Designing a minibinder against dipeptidase E

This site on Actinoplanes dipeptidase E mixes nonpolar side chains with amides and charges across a helix and nearby loops. A binder must cover the oily surface while compensating any polar groups it takes away from water.

Target sequence: MIFLGGGGSEADEASLWDEVFVEGRRLTVWPHAMPRDRWPQVEQWFRAALSPRGTFVIDVGDAGLQQTDVLVVPGGNTYALLAATRDMLPALRPFLERGGHIYGGSAGAILLGADIDIAGILDLNDLGLTETAGADLLTGHVVYPHFTADQAETAARWAADHDVAVLAIPETAGVIIDGGKARNAGPSPVRVFTPSGNRTYSAGREWPLWSVNSAGS

Starting binder, 89 residues: MREEDAREIAEIYAEALGVSPEDIEVESLSLSGKGLFVTVPKEAVKLSPEELREAVKRAHRELVERGLVKPNLYIEEDEDWITIVSIIR

Co-folded model of the target and the binder:
Amino acid sequence: MIFLGGGGSEADEASLWDEVFVEGRRLTVWPHAMPRDRWPQVEQWFRAALSPRGTFVIDVGDAGLQQTDVLVVPGGNTYALLAATRDMLPALRPFLERGGHIYGGSAGAILLGADIDIAGILDLNDLGLTETAGADLLTGHVVYPHFTADQAETAARWAADHDVAVLAIPETAGVIIDGGKARNAGPSPVRVFTPSGNRTYSAGREWPLWSVNSAGS
Amino acid sequence: MREEDAREIAEIYAEALGVSPEDIEVESLSLSGKGLFVTVPKEAVKLSPEELREAVKRAHRELVERGLVKPNLYIEEDEDWITIVSIIR
């Protein structure tokens, strides 16, 4: 399953975290959205943030996913994240097929979509990347984290201009993807913007992830 | 993080650990939540490992009661440093 966080705190995303960070699961963290000198602090932060949920085995870095139950992709700079992880992205679909889980928060959620260039709303492309394809695990959707209602016009325009579906996730929401179905873990509503309109999904709602080209667009 | 909050945190840990506030480094880092990182040189602390853990927990509990941090706590001790990690409220 794929777990998409809107980029809030561990408390803001608690409903999503309850489903992904189950005690006994082995975690691998990809900290590449952060500068390398901050990688120890990323690990330490997760150990503190997860302390109420139990003790976890946590590995950090580029080690393979053979012993991993959950891949954790935290936030930071999305362009730096893609540049560092691009060659590892082909392993993600086989990992999911073996029963692995992926959590992506903020930049990590954007990485799992079709294209990361929507992150230009949030991050600087200091590396000058021109090839911005993501892992494309969300049926052609791109992710808009940190979403607020006053950004609806921006998200709709992006969807129209790029002919894509935009999955807009507030900081107090999370989306669970299983077998081409999405569910809002809540508590806040989640929105999907397409060139033909938009939809709102309240907490607990389930919907199919249709591509823009397949749903009678 | 406000400078007065960082100073207050350093003073509370310094008293609990029996060190100078100037031995305490306080840093925050924004991730999915705001992490608080308190580091102190291991050589400055004259407590046994058990005494250290209890002193940290006492100081942390006071910070939670003051509304500065959440109950989340992780303590790491290596050869040179003691690192205390919590989440800013």

All structures and outcomes here are computed predictions, not measurements.

Q: Is Tyr74→Met/Glu76→Asp in the binder neutral for binding?

A: No, it is predicted to be very detrimental. Originally, Tyr74 lies against target Gln44, Arg47 and Ala48, and its strand neighbour Glu76 hydrogen-bonds to Gln44. The variant has no reliable placement; losing the ring, shortening the acid or both may be responsible.

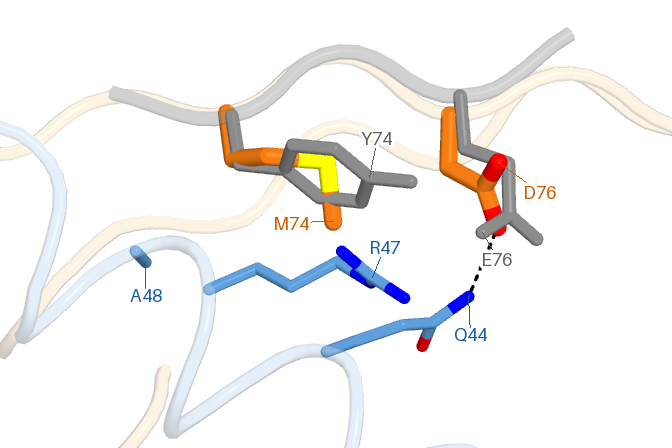
Tyr74→Met/Glu76→Asp, with old side chains gray, new ones orange, and target Gln44, Arg47 and Ala48 blue. Here and below, any dashes link polar atoms that lie close in one sampled model; the text follows the consensus of the predictions, so the two can differ.

Q: True or false: Leu29→Thr/Gly35→Trp/Phe37→Val/Ile87→Tyr would cost some binding.

A: True, the predicted loss is large, and no dependable complex emerges. These strand replacements shrink Leu29 and Phe37, both touching target Gln41, and add bulk beside target Trp45. Gaps and crowding are both plausible.

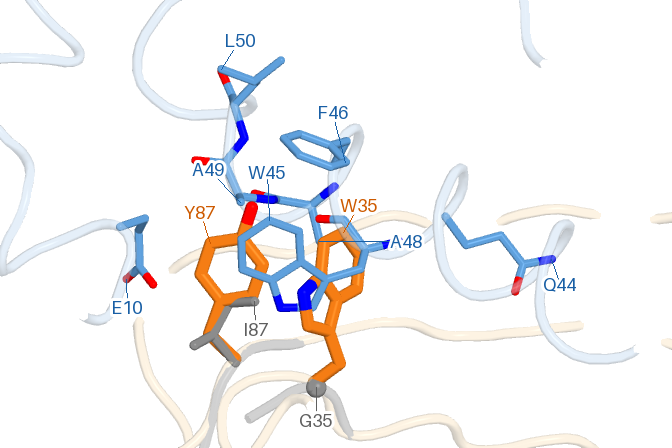
Ile87→Tyr/Gly35→Trp overlaid on the earlier pose, near target Trp45 and Ala49.

Q: Does Lys70→Thr make binding stronger or weaker?

A: Stronger, by prediction, and this becomes the running best. The loop position trades a salt bridge with target Glu10 for a glancing contact. Binder Asn72 now meets Glu10, while binder Gly33 loses its backbone hydrogen bond to target Trp45. These contacts do not readily explain the gain.

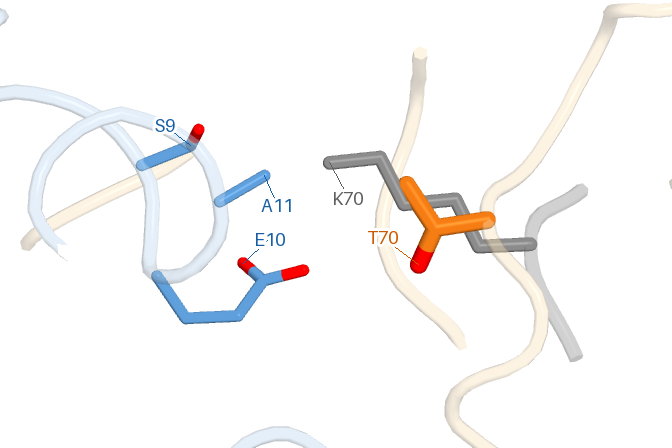
Lys70→Thr near target Ser9, Glu10 and Ala11.

Q: Is Asn72→Thr affinity-enhancing, affinity-reducing or neutral?

A: Sharply affinity-reducing in the model, with no convincing bound arrangement. From its loop, Asn72 hydrogen-bonds to the backbone of target Ala48 and Ala49. Threonine branches close to the main chain and may fit this loop poorly.

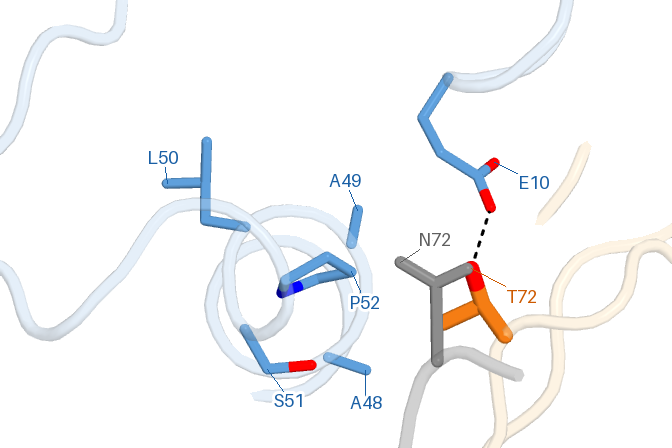
Asn72→Thr near target Ala48, Ala49 and Pro52.

Q: Does Leu31→Phe/Asn72→Asp/Tyr74→Phe/Glu76→Phe leave binding unchanged?

A: No, predicted binding falls steeply, and the new contacts are uncertain. The design enlarges Leu31, which nestles against target Met34, Val42 and Trp45, and alters three polar groups facing the target helix. No single replacement can be blamed.

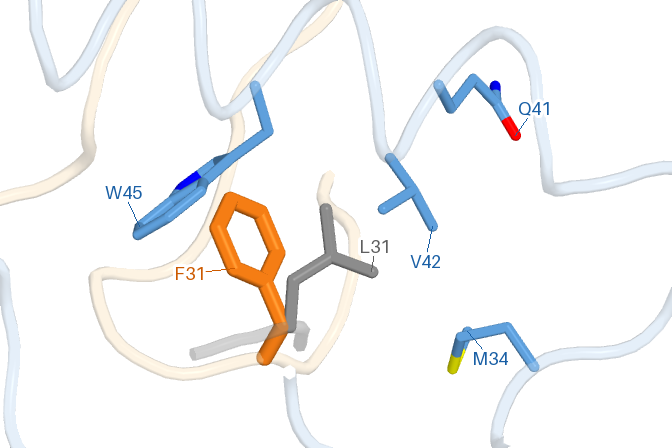
Leu31→Phe overlaid on the earlier pose, near target Met34, Val42 and Trp45.

Q: True or false: Ser30→Glu/Leu31→Ile would sacrifice binding.

A: False; predicted binding rises greatly, and both replacements join the running best. Strand position 30 only grazes target Met34 before and after. In the loop, Ile31 keeps target Val42 and Trp45 but leaves Met34. Its shape may suit that nonpolar patch better, though neither replacement is tested alone.

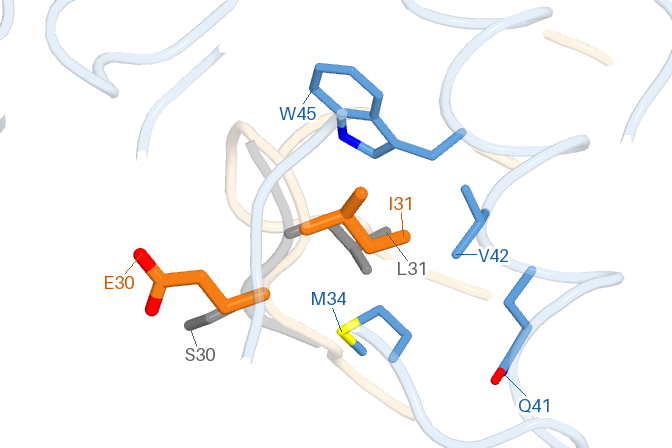
Ser30→Glu/Leu31→Ile near target Met34, Val42 and Trp45.

Q: Which word fits binding after Ile31→Trp, stronger or weaker?

A: Weaker, as modelled. Tryptophan rests on target Met34 and gives up Val42 and Trp45, suggesting that it is too large for isoleucine's niche.

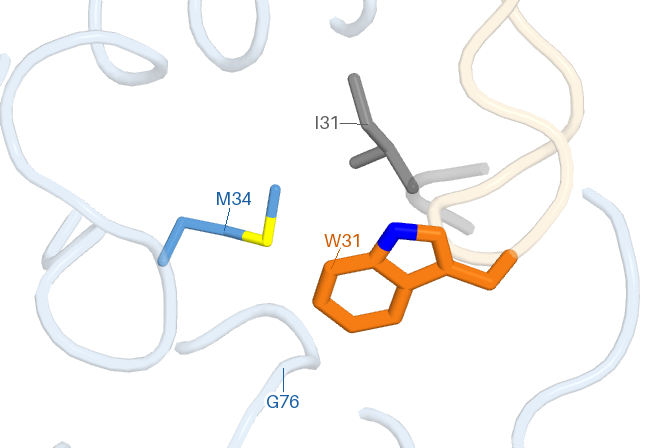
Ile31→Trp near target Met34 and Gly76, with the old binder overlaid on the new pose.

Q: Does Ser32→His enhance affinity, reduce it or neither?

A: Neither, by prediction, so serine stays. In this loop, serine touches target Trp45; histidine also reaches Phe46, Pro74, Tyr103 and Gly105, hydrogen-bonding to Tyr103 and the Gly75 backbone. Losses elsewhere may offset this: binder Glu27 releases target Gln41, and binder Leu29 leaves target Met34.

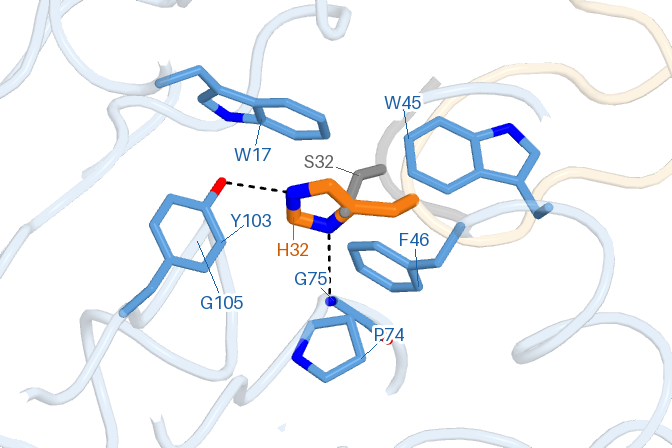
Ser32→His near target Trp45, Phe46, Gly75 and Tyr103.

Q: Is Glu27→Phe/Glu30→Ile/Ile31→Gln/Ile87→Lys a neutral change?

A: No, it is computed to be highly detrimental, leaving the binder without a trustworthy position. It removes Glu27's salt bridge to target Arg38 and makes two isoleucines beside target Trp45 polar, which may disfavor covering that ring.

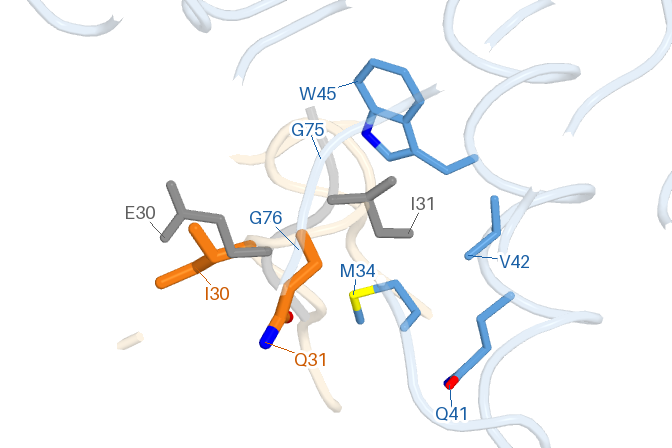
Glu30→Ile/Ile31→Gln overlaid on the earlier pose, near target Met34, Val42 and Trp45.

Q: True or false: Glu54→Ala/Asn72→Gly/Tyr74→His/Ile88→Leu would lose binding.

A: False; predicted binding is retained, and the running best stands. Binder positions 54 and 88 make no lasting contact, and His74 covers the same residues as tyrosine. Gly72 drops asparagine's hydrogen bonds, perhaps balanced by new ones from binder Gly33 to target Trp45 and binder Thr70 to target Glu10.

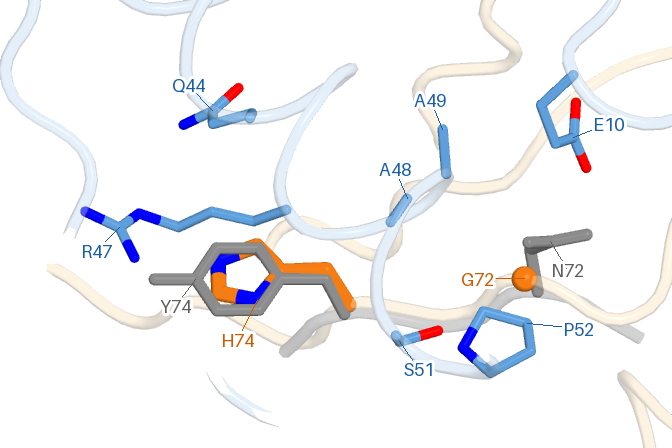
Asn72→Gly/Tyr74→His near target Gln44, Arg47, Ala48 and Pro52.

Q: Is binding stronger or weaker with Asn72→Asp?

A: Much weaker, in the prediction. Aspartate lacks the amide hydrogens to donate to the backbone of target Ala48 and Ala49, and binder Ile87 also loses contact with Ala49. Since glycine manages without those bonds, the likelier problem is negative charge near target Glu10.

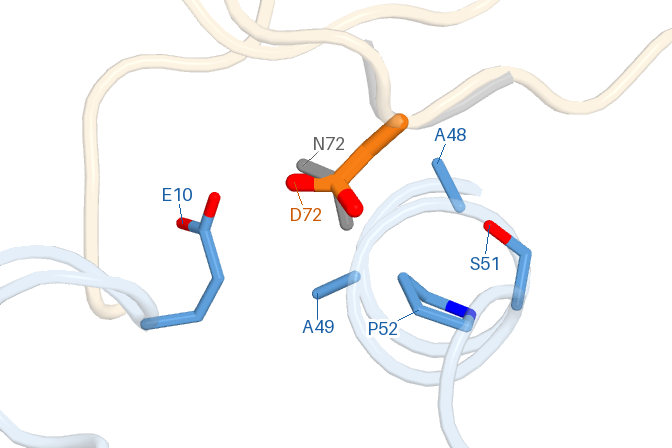
Asn72→Asp near target Glu10, Ala48 and Ala49.

Q: How would you classify Leu29→Gln/Ile31→Val/Leu73→Tyr/Thr83→Ser: enhancing, reducing or neutral?

A: Strongly reducing for computed affinity, with no settled docking. Binder Leu73 and Thr83 only skim the target, whereas Leu29 and Ile31 cover a patch including target Met34, Val42 and Trp45. Thinner nonpolar cover there is one possible cause.

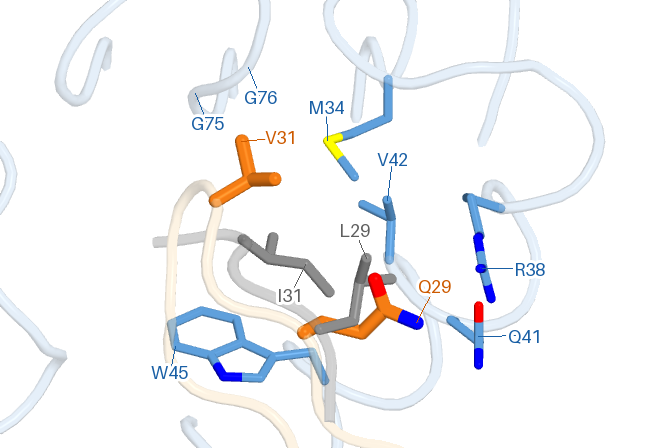
Leu29→Gln/Ile31→Val overlaid on the earlier pose, near target Arg38, Val42 and Trp45.

Q: Is Asn72→Gly alone neutral for binding?

A: Yes, it is predicted to be neutral, and the running best is unchanged. Hydrogen bonds to the target helix disappear, while binder Thr70 gains one to target Glu10. Glycine and asparagine both tolerate backbone angles that threonine resists, which may matter at position 72.

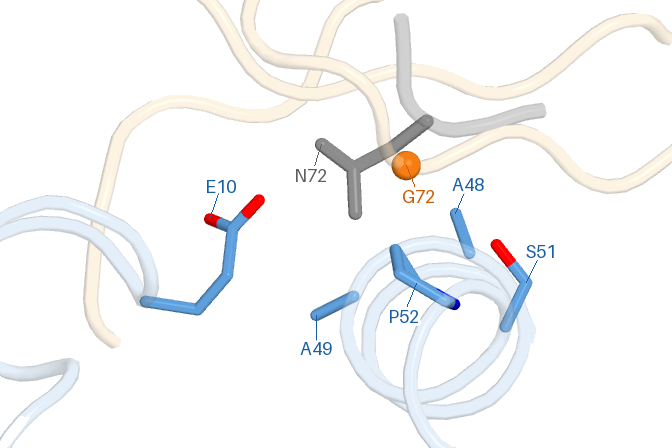
Asn72→Gly near target Glu10, Ala48 and Pro52.

Q: True or false: Leu29→Trp/Lys34→Tyr/Phe37→Leu/Asn72→Arg would weaken binding.

A: True, a large loss is expected, and the bound geometry is unresolved. Bulk at binder position 29, facing target Arg38, or at 72, beside target Pro52, could interfere, but the effects cannot be separated.

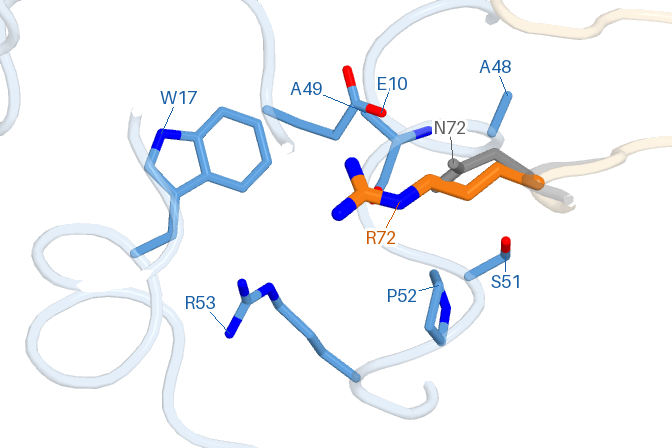
Asn72→Arg overlaid on the earlier pose, near target Glu10, Pro52 and Arg53.

Q: Stronger or weaker: how does the Lys34→Leu design bind?

A: Neither; modelled binding is about equal, and lysine stays. Both side chains merely brush target Trp45 from this strand, so their chemistry probably matters little.

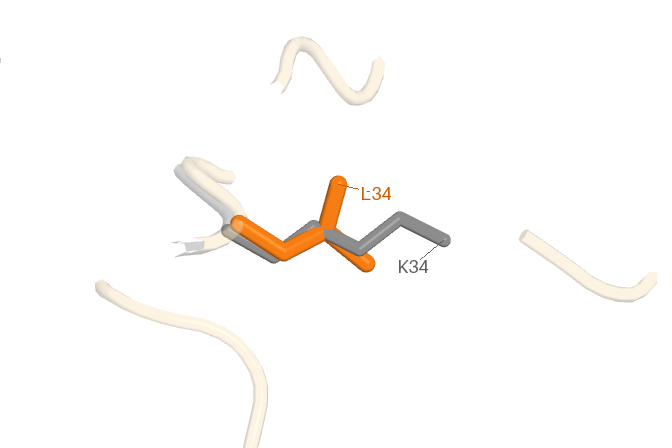
Lys34→Leu, with no target residue close enough to draw.

Q: Is Ile24→Val/Leu29→Tyr/Ser32→His/Asn72→Gly affinity-enhancing, affinity-reducing or neutral?

A: Affinity-enhancing, by prediction, and all four replacements are kept. Val24 makes no steady contact. Tyr29 retains only target Arg38 among leucine's partners, and binder Ile31 now meets Arg38 too, while binder Glu27 loses its bonds to target Arg38 and Gln41. His32 again hydrogen-bonds to target Gly75 and Tyr103, and Gly72 releases the helix as binder Thr70 bonds to target Glu10. His32 and Gly72 are each neutral alone, so the gain may reflect Tyr29 or the combination.

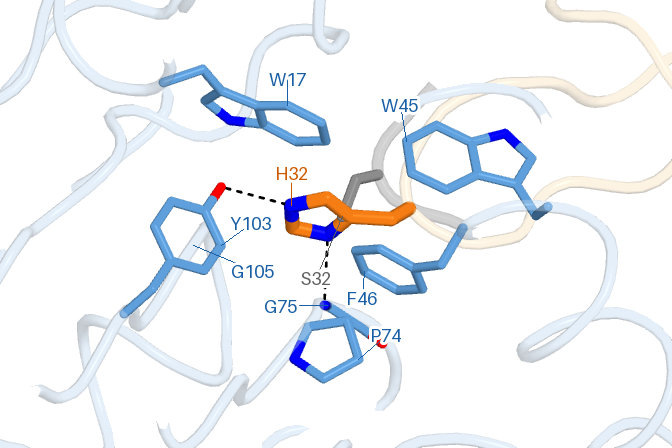
Ser32→His near target Trp45, Pro74, Gly75 and Tyr103.

This design is the overall best, predicted to bind far better than the start through a confidently modelled interface.

Final sequence: MREEDAREIAEIYAEALGVSPEDVEVESYEIHGKGLFVTVPKEAVKLSPEELREAVKRAHRELVERGLVTPGLYIEEDEDWITIVSIIR

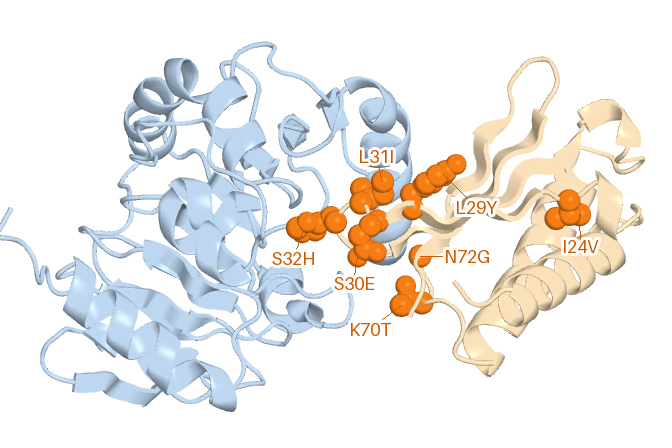
The final complex, target pale blue and binder pale orange, with side chains that differ from the start as orange spheres.

The predictions favor nonpolar cover around target Trp45, supplied by binder Ile31 and Ile87. Along the same target helix, binder Tyr29 meets Arg38, while binder Phe37, Tyr74 and Val85 cover the stretch from Gln41 to Ala48, and binder Glu76 hydrogen-bonds to Gln44. Histidine also appears acceptable at binder position 74.

In the binder's loops, they favor threonine over lysine at 70, beside target Glu10, and accept asparagine or glycine at 72. His32 offers a ring that both packs and hydrogen-bonds, although it accompanies a gain only in combination.

They disfavor tryptophan at binder position 31 and threonine or aspartate at 72. Less certainly, since the evidence comes from combined replacements, they discourage shrinking the nonpolar contact residues or making them polar.